# Mutating a minibinder against nucleoside 2-deoxyribosyltransferase

The target was nucleoside 2-deoxyribosyltransferase from a Lachnospiraceae bacterium.

Target sequence: MKIYLAGSCGSDKRTIMQCIAKHLRKLGHEVYCPFELKIENAWDYPQEVWAQMVFNADLKALNEADLMVMITPGRVSTAGTNWEQGYAYARCKPIIVFQYTREAVSLMTYCGCTNFYNMDCGDVDNSPEGLAARIALLVKHCLSTDTVKMPTSLVLT

Starting minibinder: QEPLDMTASQLARLLREMARIPKDEPPSGDDAEAGISPRAAQFIEKMVEIIGISDDQVENAREFFRQGKTIDDYFIYLLDQ

Here is the predicted structure of the unmutated complex.
């Protein structure tokens, strides 16, 4: 499948996202990671041109995707990731959301997806590779099974 | 050898139950003699309870954990199946 892998690019989270992409690619999926996007001579462009090139590349990949996989800490997520979720939802794409904290989650994120899982297990080793393996296993099994949303705390305001 | 046949709901349940497994409990009984940590033994017990794995699958998991590997190593192993 073509998978759009969304999430924040924080240093620790980038390592987790790279591991997820690796595992999903090993399963035979084509994975688009916005943080892997390279623009030749990006610093030579005016900011608004560069931004449009990034947006166009991401949007093209999102339009072509069969599935969106979204990684979120919950309340603290980026505007870009939430925008991408809204777009994928409007395009009737399946969206699997993985929350890796026990923070409250936006009702728009929780309601606006196909499947929702909380990955804060507390007592596993919490290695980036191990967390990514658990996420990739859930993606693998979600593709063959029913819609599931684990309970979570919601932010109303 | 035998692949685990589980649903996304069963796997999610297993992961949630793992949050309740004590980390610091010393080995006891058959687990101590077999060289399997209490966390790994309880994890196998949860796999039986939630997924309904076979006796052969239980013994394969016990052998895996006798090598001193972690539960995260086991998830990586499952993914490579």
């Amino acid at each position: 499948m073509k998978i759009y892998l969304a999430g924040s690019c924080g240093s620790d989270k980038r390592t987790i996202m790279q591991c997820i992409a690796k595992h999903l690619r090993k399963l035979g999926h084509e994975v688009y990671c916005p943080f892997e996007l390279k623009i030749e001579n990006a610093w030579d462009y005016p900011q608004e041109v560069w931004a449009q090139m990034v947006f166009n590349a991401d949007l093209k990949a999102l339009n072509e995707a069969d599935l969106m996989v979204m990684i979120t800490p919950g309340r603290v997520s980026t505007a870009g990731t939430n925008w991408e979720q809204g777009y994928a939802y409007a395009r009737c794409k399946p969206i699997i959301v993985f929350q890796y904290t026990r923070e409250a989650v936006s009702l728009m994120t929780y309601c606006g997806c196909t499947n929702f899982y909380n990955m804060d297990c507390g007592d596993v080793d919490n290695s980036p590779e191990g967390l990514a393996a658990r996420i990739a296993l859930l993606v693998k099994h979600c593709l063959s099974t029913d819609t599931v949303k684990m309970p979570t705390s919601l932010v109303l305001t | 050898q035998e692949p685990l046949d589980m649903t996304a709901s069963q796997l999610a349940r297993l992961l949630r139950e793992m949050a309740r497994i004590p980390k610091d409990e010393p080995p006891s009984g058959d687990d101590a003699e077999a060289g399997i940590s209490p966390r790994a033994a309880q994890f196998i017990e949860k796999m039986v309870e939630i997924i309904g794995i076979s006796d052969d699958q239980v013994e394969n998991a016990r052998e895996f954990f006798r090598q001193g590997k972690t539960i995260d190593d086991y998830f990586i192993y499952l993914l490579d199946q």

All structures and binding effects described here were computed, and none was measured.

## Helix 1 and the end of helix 5

The L11K variant was predicted to bind far more weakly than the starting design, which served as the first baseline. In the binder's helix 1, L11 had rested against the target's L137 and L138. With lysine there, no reliable binding arrangement emerged, probably because a charged group is costly to bury against two leucines.

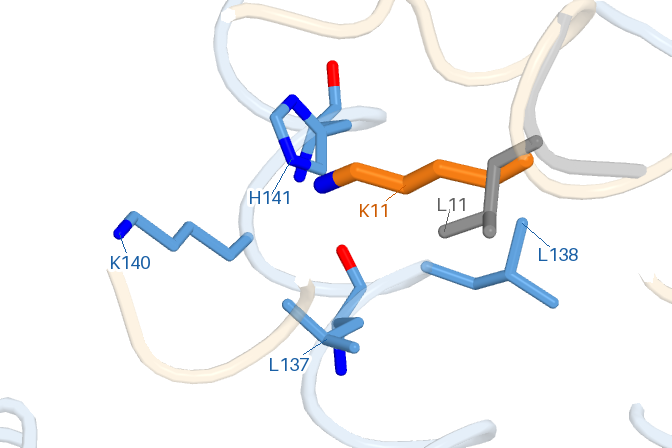
L11K, overlaid on the earlier design's pose near target L137, L138, K140 and H141, with the old side chain gray, the new one orange and target residues blue. In every panel, a dashed line is a polar contact in that particular model; the discussion ignores those that don't recur across predictions.

D80E, at the end of the binder's helix 5, left predicted binding about the same. The aspartate had formed a salt bridge with the target's K26, which the longer glutamate only grazed. That charge pair seemed to contribute little, and the baseline kept D80.

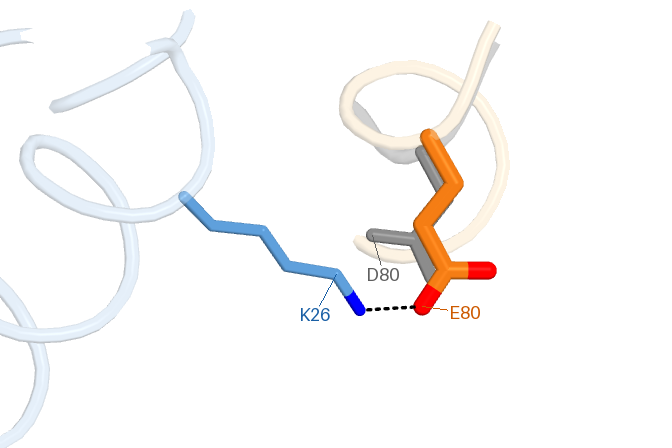
D80E beside the target's K26.

Together, L15Y in helix 1 and Q42R in helix 3 were predicted to improve binding. The binder's L15 had lain against the target's R134 and L138. Tyrosine kept those contacts, reached M119 and formed a hydrogen bond to the backbone of R134, as a large ring with a polar tip can. Neither residue at binder position 42 touched the target consistently, so tyrosine was the likelier cause, although it was not tested alone. Both mutations entered the baseline.

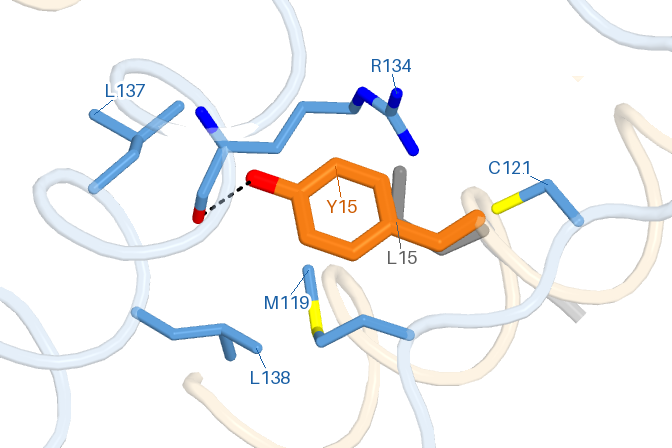
L15Y among the target's M119, C121, R134, L137 and L138.

## Along the two contacting helices

The predicted effect of D72N, in helix 5, was neutral. The aspartate had hydrogen-bonded to the target's S127 and formed a salt bridge with R134, while lying against D125 and G130. Asparagine stayed against the latter pair but traded the polar links for a hydrogen bond to the D125 backbone. Removing a negative charge beside the acidic D125 may have offset the lost bridge. The mutation was not kept.

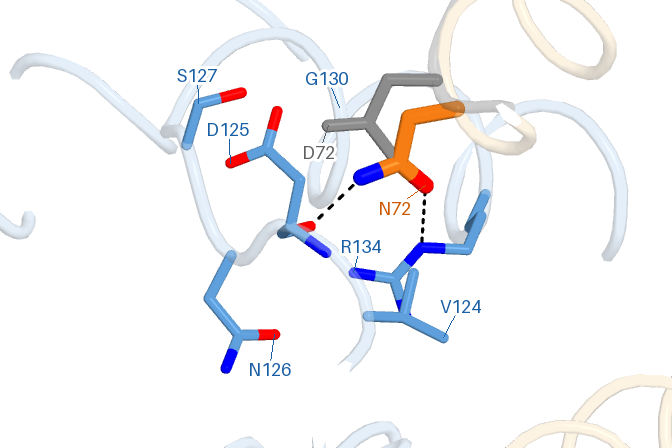
D72N near the target's D125, S127, G130 and R134.

With A8V in helix 1, the modelled interface deteriorated. Alanine had nestled against the target's H141 and C142, and valine touched Y117 and V148 as well. The extra contact brought no benefit, perhaps because a branched side chain crowded a snug site or suited the helix less well. Alanine stayed.

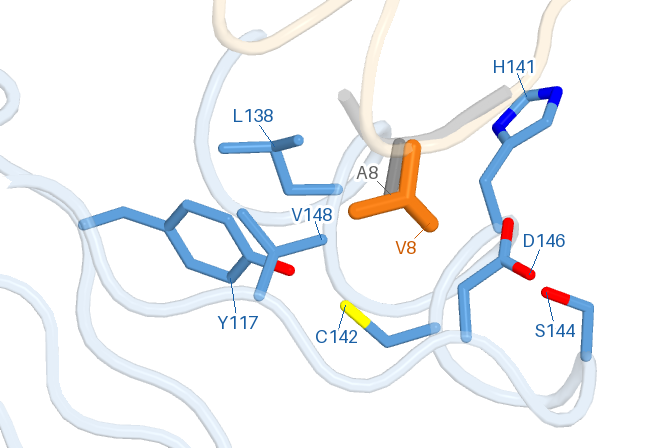
A8V surrounded by the target's Y117, H141, C142 and V148.

F75L, in helix 5, was predicted to diminish binding and was discarded. Both side chains leaned on the target's R134, but the variant lost the contact between binder M18 and target V124, along with a hydrogen bond from binder D72 to target S127. A broad aromatic ring may cover the arginine and support neighboring contacts better than leucine does.

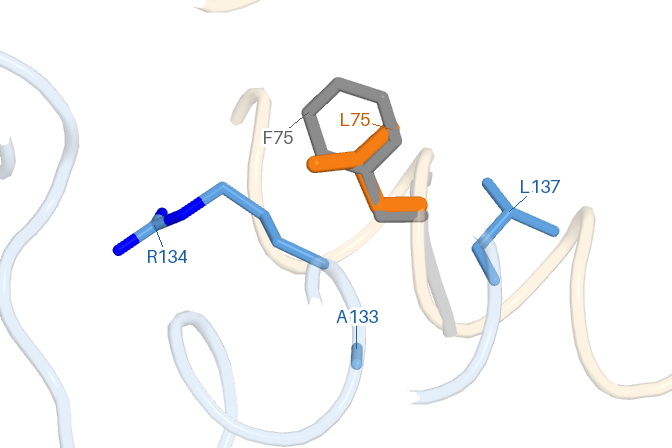
F75L next to the target's A133, R134 and L137.

The L78A variant was predicted to bind more weakly. From helix 5, L78 had packed against the target's L137, which alanine could scarcely reach. Shortening the side chain probably uncovered part of that hydrophobic surface, and the baseline retained leucine.

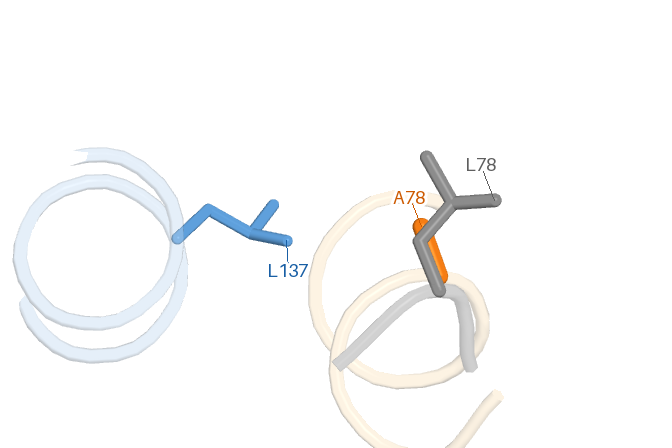
L78A opposite the target's L137.

A12D, in helix 1, was predicted to boost binding and was carried forward. Alanine had touched the target's Y117 and M150, whereas aspartate touched only Y117. A hydrogen bond between binder D72 and target S127 also disappeared. These contacts did not explain the gain, though the result suggested that this site could accommodate a short, charged side chain.

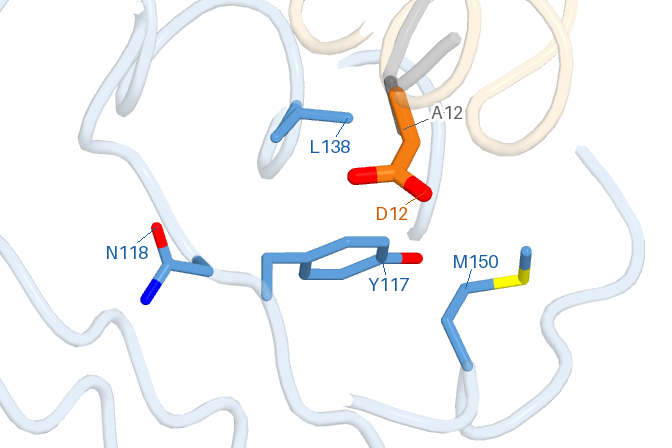
A12D near the target's Y117, N118, L138 and M150.

Combining M18Q in helix 1 with F75E in helix 5 was predicted to impair binding severely. Methionine had lain against the target's V124, while glutamine merely brushed R134. Glutamate kept phenylalanine's contacts with target R134 and L137 and added a salt bridge to R134. Meanwhile, the binder's Y15 lost its contacts with target M119 and C121 and its hydrogen bond to the R134 backbone. The new charge pair apparently could not make up for the lost hydrophobic packing. Neither mutation could be blamed alone, and both were dropped.

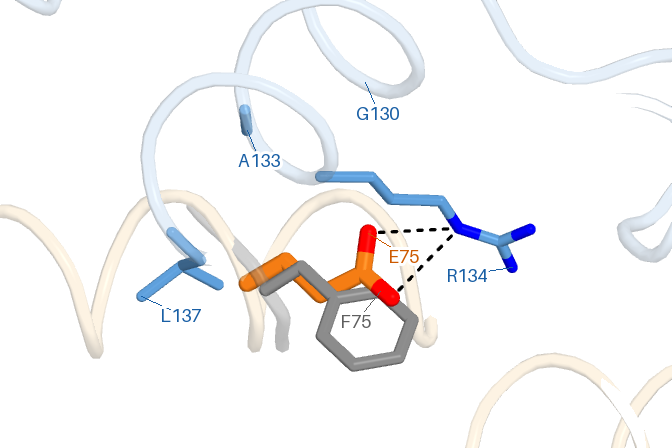
F75E beside the target's G130, A133, R134 and L137.

## The rim and the center of the interface

R39K, in helix 3, made no appreciable difference to predicted binding. Arginine had only skimmed the target's D123 and V124, whereas lysine formed a salt bridge with D123, and binder D72 gained hydrogen bonds to target S127. Polar pairs exposed to water often add little, which may have been the case here. Arginine was retained.

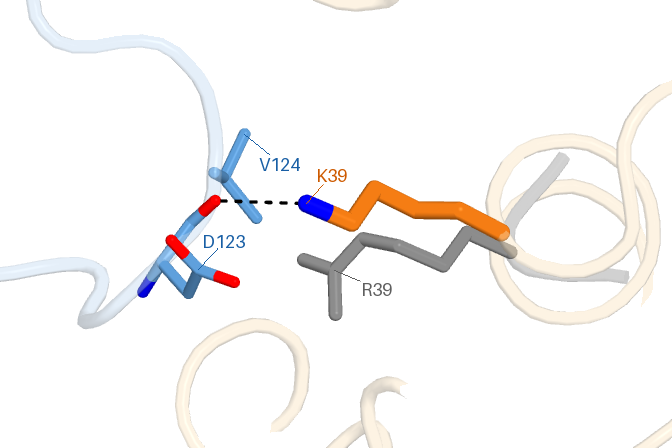
R39K facing the target's D123 and V124.

The modelled interface was essentially unchanged by I76V in helix 5. Isoleucine and valine both rested on the target's E129, so isoleucine's extra carbon seemed dispensable. The baseline remained as it was.

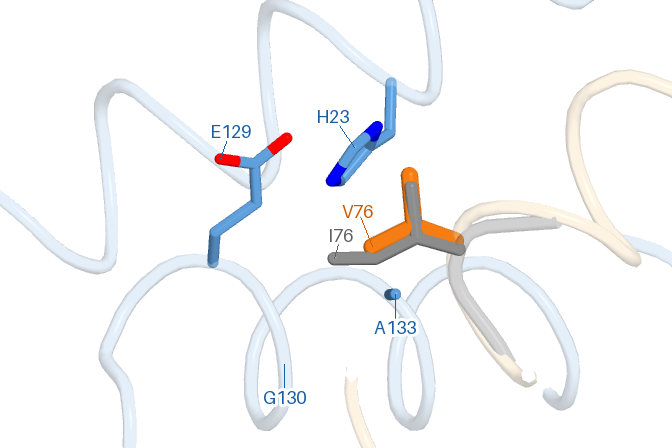
I76V near the target's H23, E129, G130 and A133.

Y15A had a strongly negative predicted effect. The tyrosine in helix 1 had spanned the target's M119, C121, R134 and L138 and hydrogen-bonded to the R134 backbone, but alanine reached only C121. Elsewhere, binder A8 lost touch with target C142, and binder D72 exchanged its salt bridge to R134 for hydrogen bonds to target N126 and S127. Removing the ring probably left a cavity and let the binder shift. Tyrosine stayed, now with direct evidence that its position mattered.

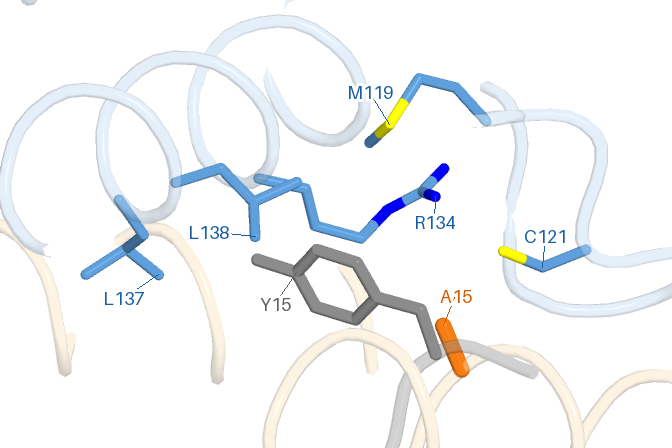
Y15A among the target's M119, C121, R134, L137 and L138.

The L11H variant was predicted to bind much more weakly and was set aside. Where leucine had met the target's L137 and L138, histidine gave a complex too uncertain to assign contacts. Histidine is often uncharged, so this result and L11K together suggested that the site needed a nonpolar side chain of suitable shape.

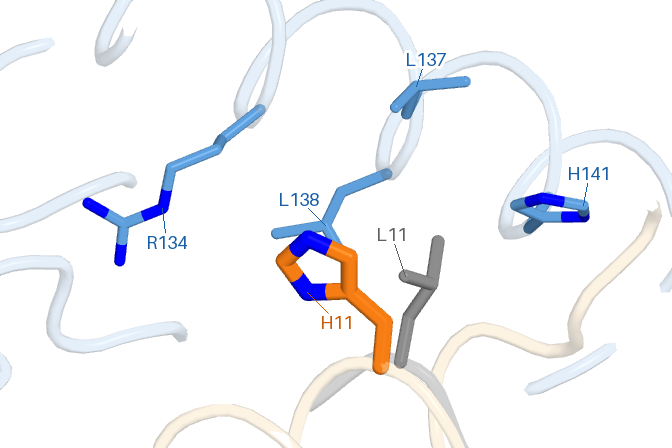
L11H near the target's R134, L137, L138 and H141.

I76R was predicted neither to improve nor to impair binding. Arginine gave up isoleucine's contact with the target's E129 and formed a salt bridge with D125. The backbone of binder L78 and L79 also gained hydrogen bonds to target K140, while binder D72 moved off target G130 and bonded to the D125 backbone. With valine and arginine both tolerated, position 76 looked permissive, and isoleucine was left in place.

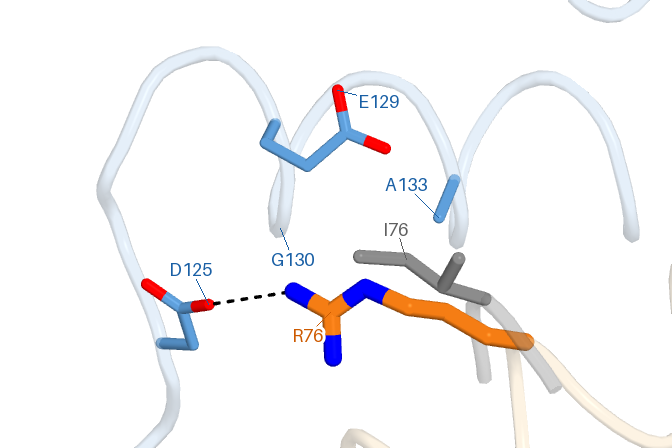
I76R near the target's D125, E129, G130 and A133.

## The N-terminal loop and helix 1

With A8M and A19I together, the modelled interface deteriorated sharply. These helix 1 alanines had sat close to the target, A8 against H141 and C142, and A19 against C121. The variant yielded no dependable pose and was dropped. Larger side chains may have held the helix away from the surface, consistent with A8V, but the share of each mutation was unknown.

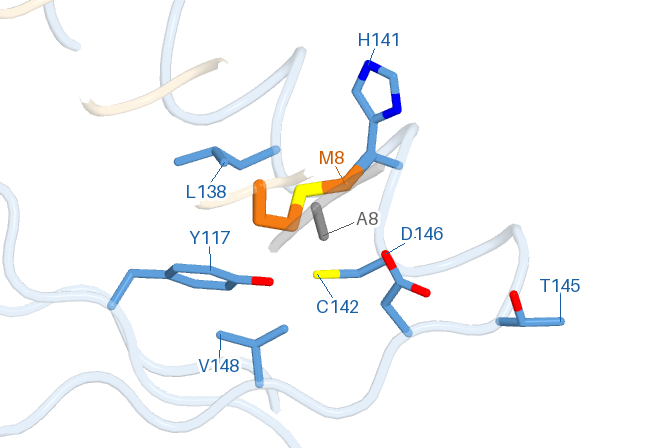
A8M near the target's Y117, H141, C142 and V148.

The pair M6K and D12E was predicted to diminish binding. In the binder's N-terminal loop, lysine preserved methionine's contact with the target's H141, including the hydrogen bond made by the binder's backbone. Glutamate kept aspartate's contact with target Y117 and added M150, while binder Y15 lost touch with target C121. So modest a rearrangement did not clearly explain the decline or show which mutation caused it. Neither was adopted.

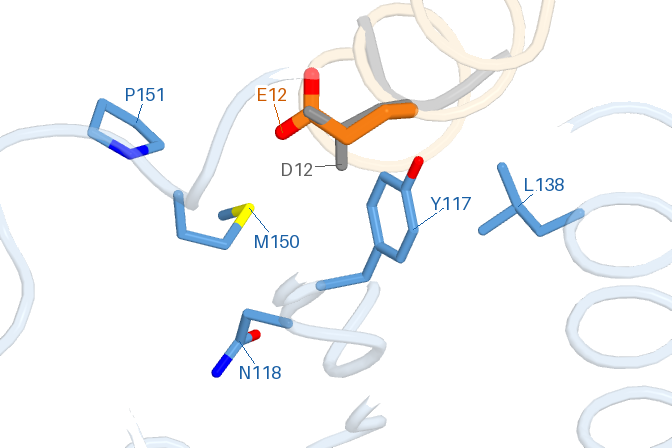
D12E near the target's Y117, N118, M150 and P151.

A variant carrying A8M and L11E was predicted to bind far more weakly. The baseline's contacts from A8 to target H141 and C142, and from L11 to target L137 and L138, gave way to a complex with no trustworthy arrangement. Extra bulk at position 8 and a buried charge at position 11 were both plausible causes, given the earlier variants. The baseline kept A8 and L11.

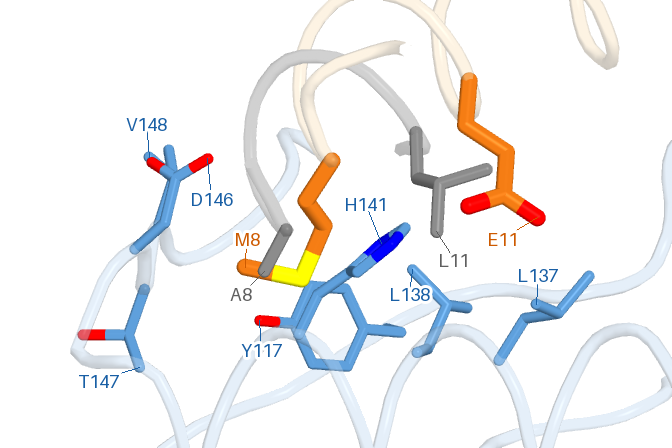
A8M and L11E near the target's Y117, L137, L138, H141 and V148.

## Facing the target's D123–S127 loop

The predicted effect of D72S was positive, and it joined the baseline. Aspartate had formed a salt bridge with the target's R134 but also sat near the like-charged D125. Serine gave up the bridge and hydrogen-bonded to D125 and S127. Elsewhere, binder M18 replaced Y15 against target C121, and binder R39 settled onto target V124. Because D72N had also removed the charge without a predicted gain, relief of repulsion was probably not the whole explanation. Serine's small size and hydroxyl group may have fitted this loop better.

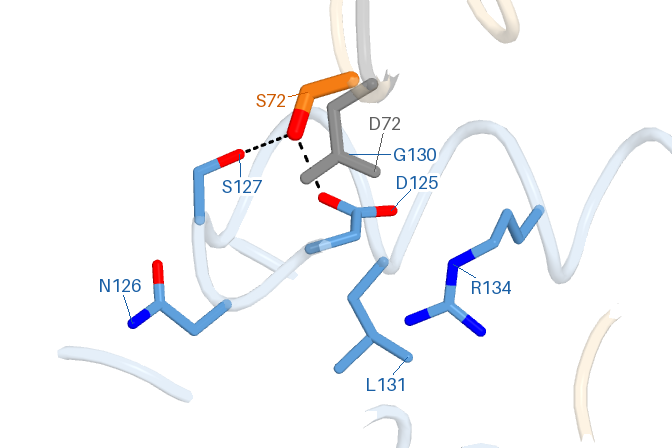
D72S beside the target's D125, N126, S127, G130 and R134.

R39A combined with S72D was predicted to impair binding. In this baseline, R39 had formed a salt bridge with the target's D123 and touched V124, whereas alanine made no lasting contact. The restored aspartate regained its bridge to target R134 and hydrogen-bonded to S127, but again lay near the negative D125. Binder M18 also lost target C121. Undoing D72S probably contributed to the decline, leaving the cost of R39A uncertain. Both mutations were rejected.

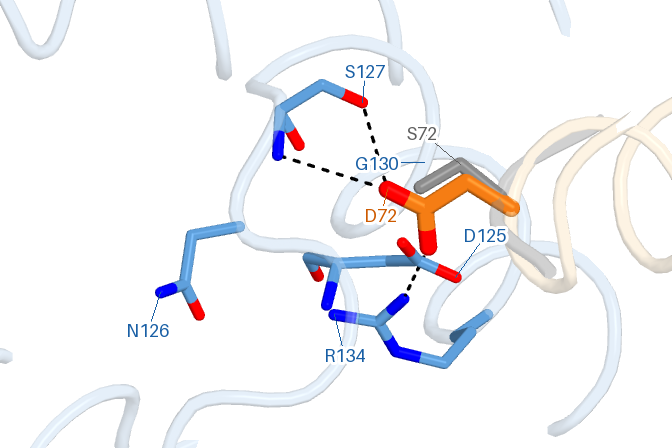
S72D beside the target's D125, N126, S127, G130 and R134.

## The complete interface

The best design carried A12D, L15Y, Q42R and D72S. It was predicted to bind far more tightly than the starting design, and its interface was modelled with confidence.

Final minibinder: QEPLDMTASQLDRLYREMARIPKDEPPSGDDAEAGISPRAARFIEKMVEIIGISDDQVENAREFFRQGKTISDYFIYLLDQ

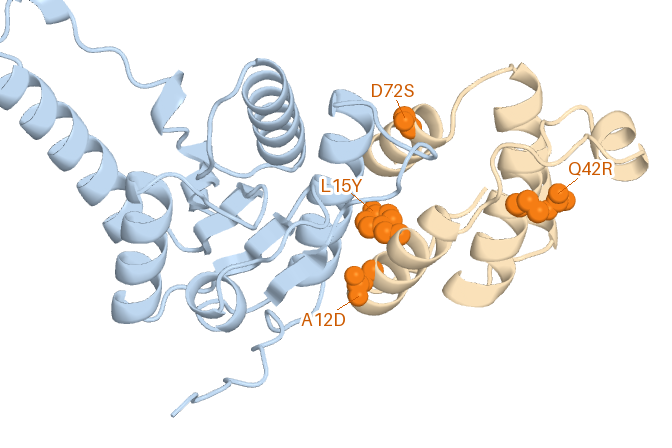
The whole final complex, with the target pale blue, the binder pale orange and the side chains that differ from the start shown as orange spheres.

## What this target wants from a binder

The predictions favored hydrophobic cover for the target helix bearing R134, L137 and L138. The binder supplied this through leucines at 11 and 78, phenylalanine at 75 and a tyrosine at 15 that also hydrogen-bonded to the target's backbone. Binder M18 and L79 extended the packing, although M18 was never changed alone and L79 was never changed at all.

Near the target's H141 and C142, the models preferred a small alanine at binder position 8. Alanine was also a reasonable choice at 19, though on weaker evidence. Aspartate was favored over alanine at 12, against target Y117, for reasons the contacts left unclear. At 72, the preferred residue was a small, neutral serine able to hydrogen-bond to target D125 and S127. The rim was more forgiving, accepting arginine or lysine at binder position 39, isoleucine, valine or arginine at 76, and either acidic residue at 80.

The predictions argued against polar or charged residues at 11, added bulk at 8, smaller side chains at 15, 75 and 78, and making 18 and 75 polar together. They also gave little reason to pursue salt bridges for their own sake: no variant that gained one was predicted to bind more tightly, while D72S gave one up and improved the modelled interface.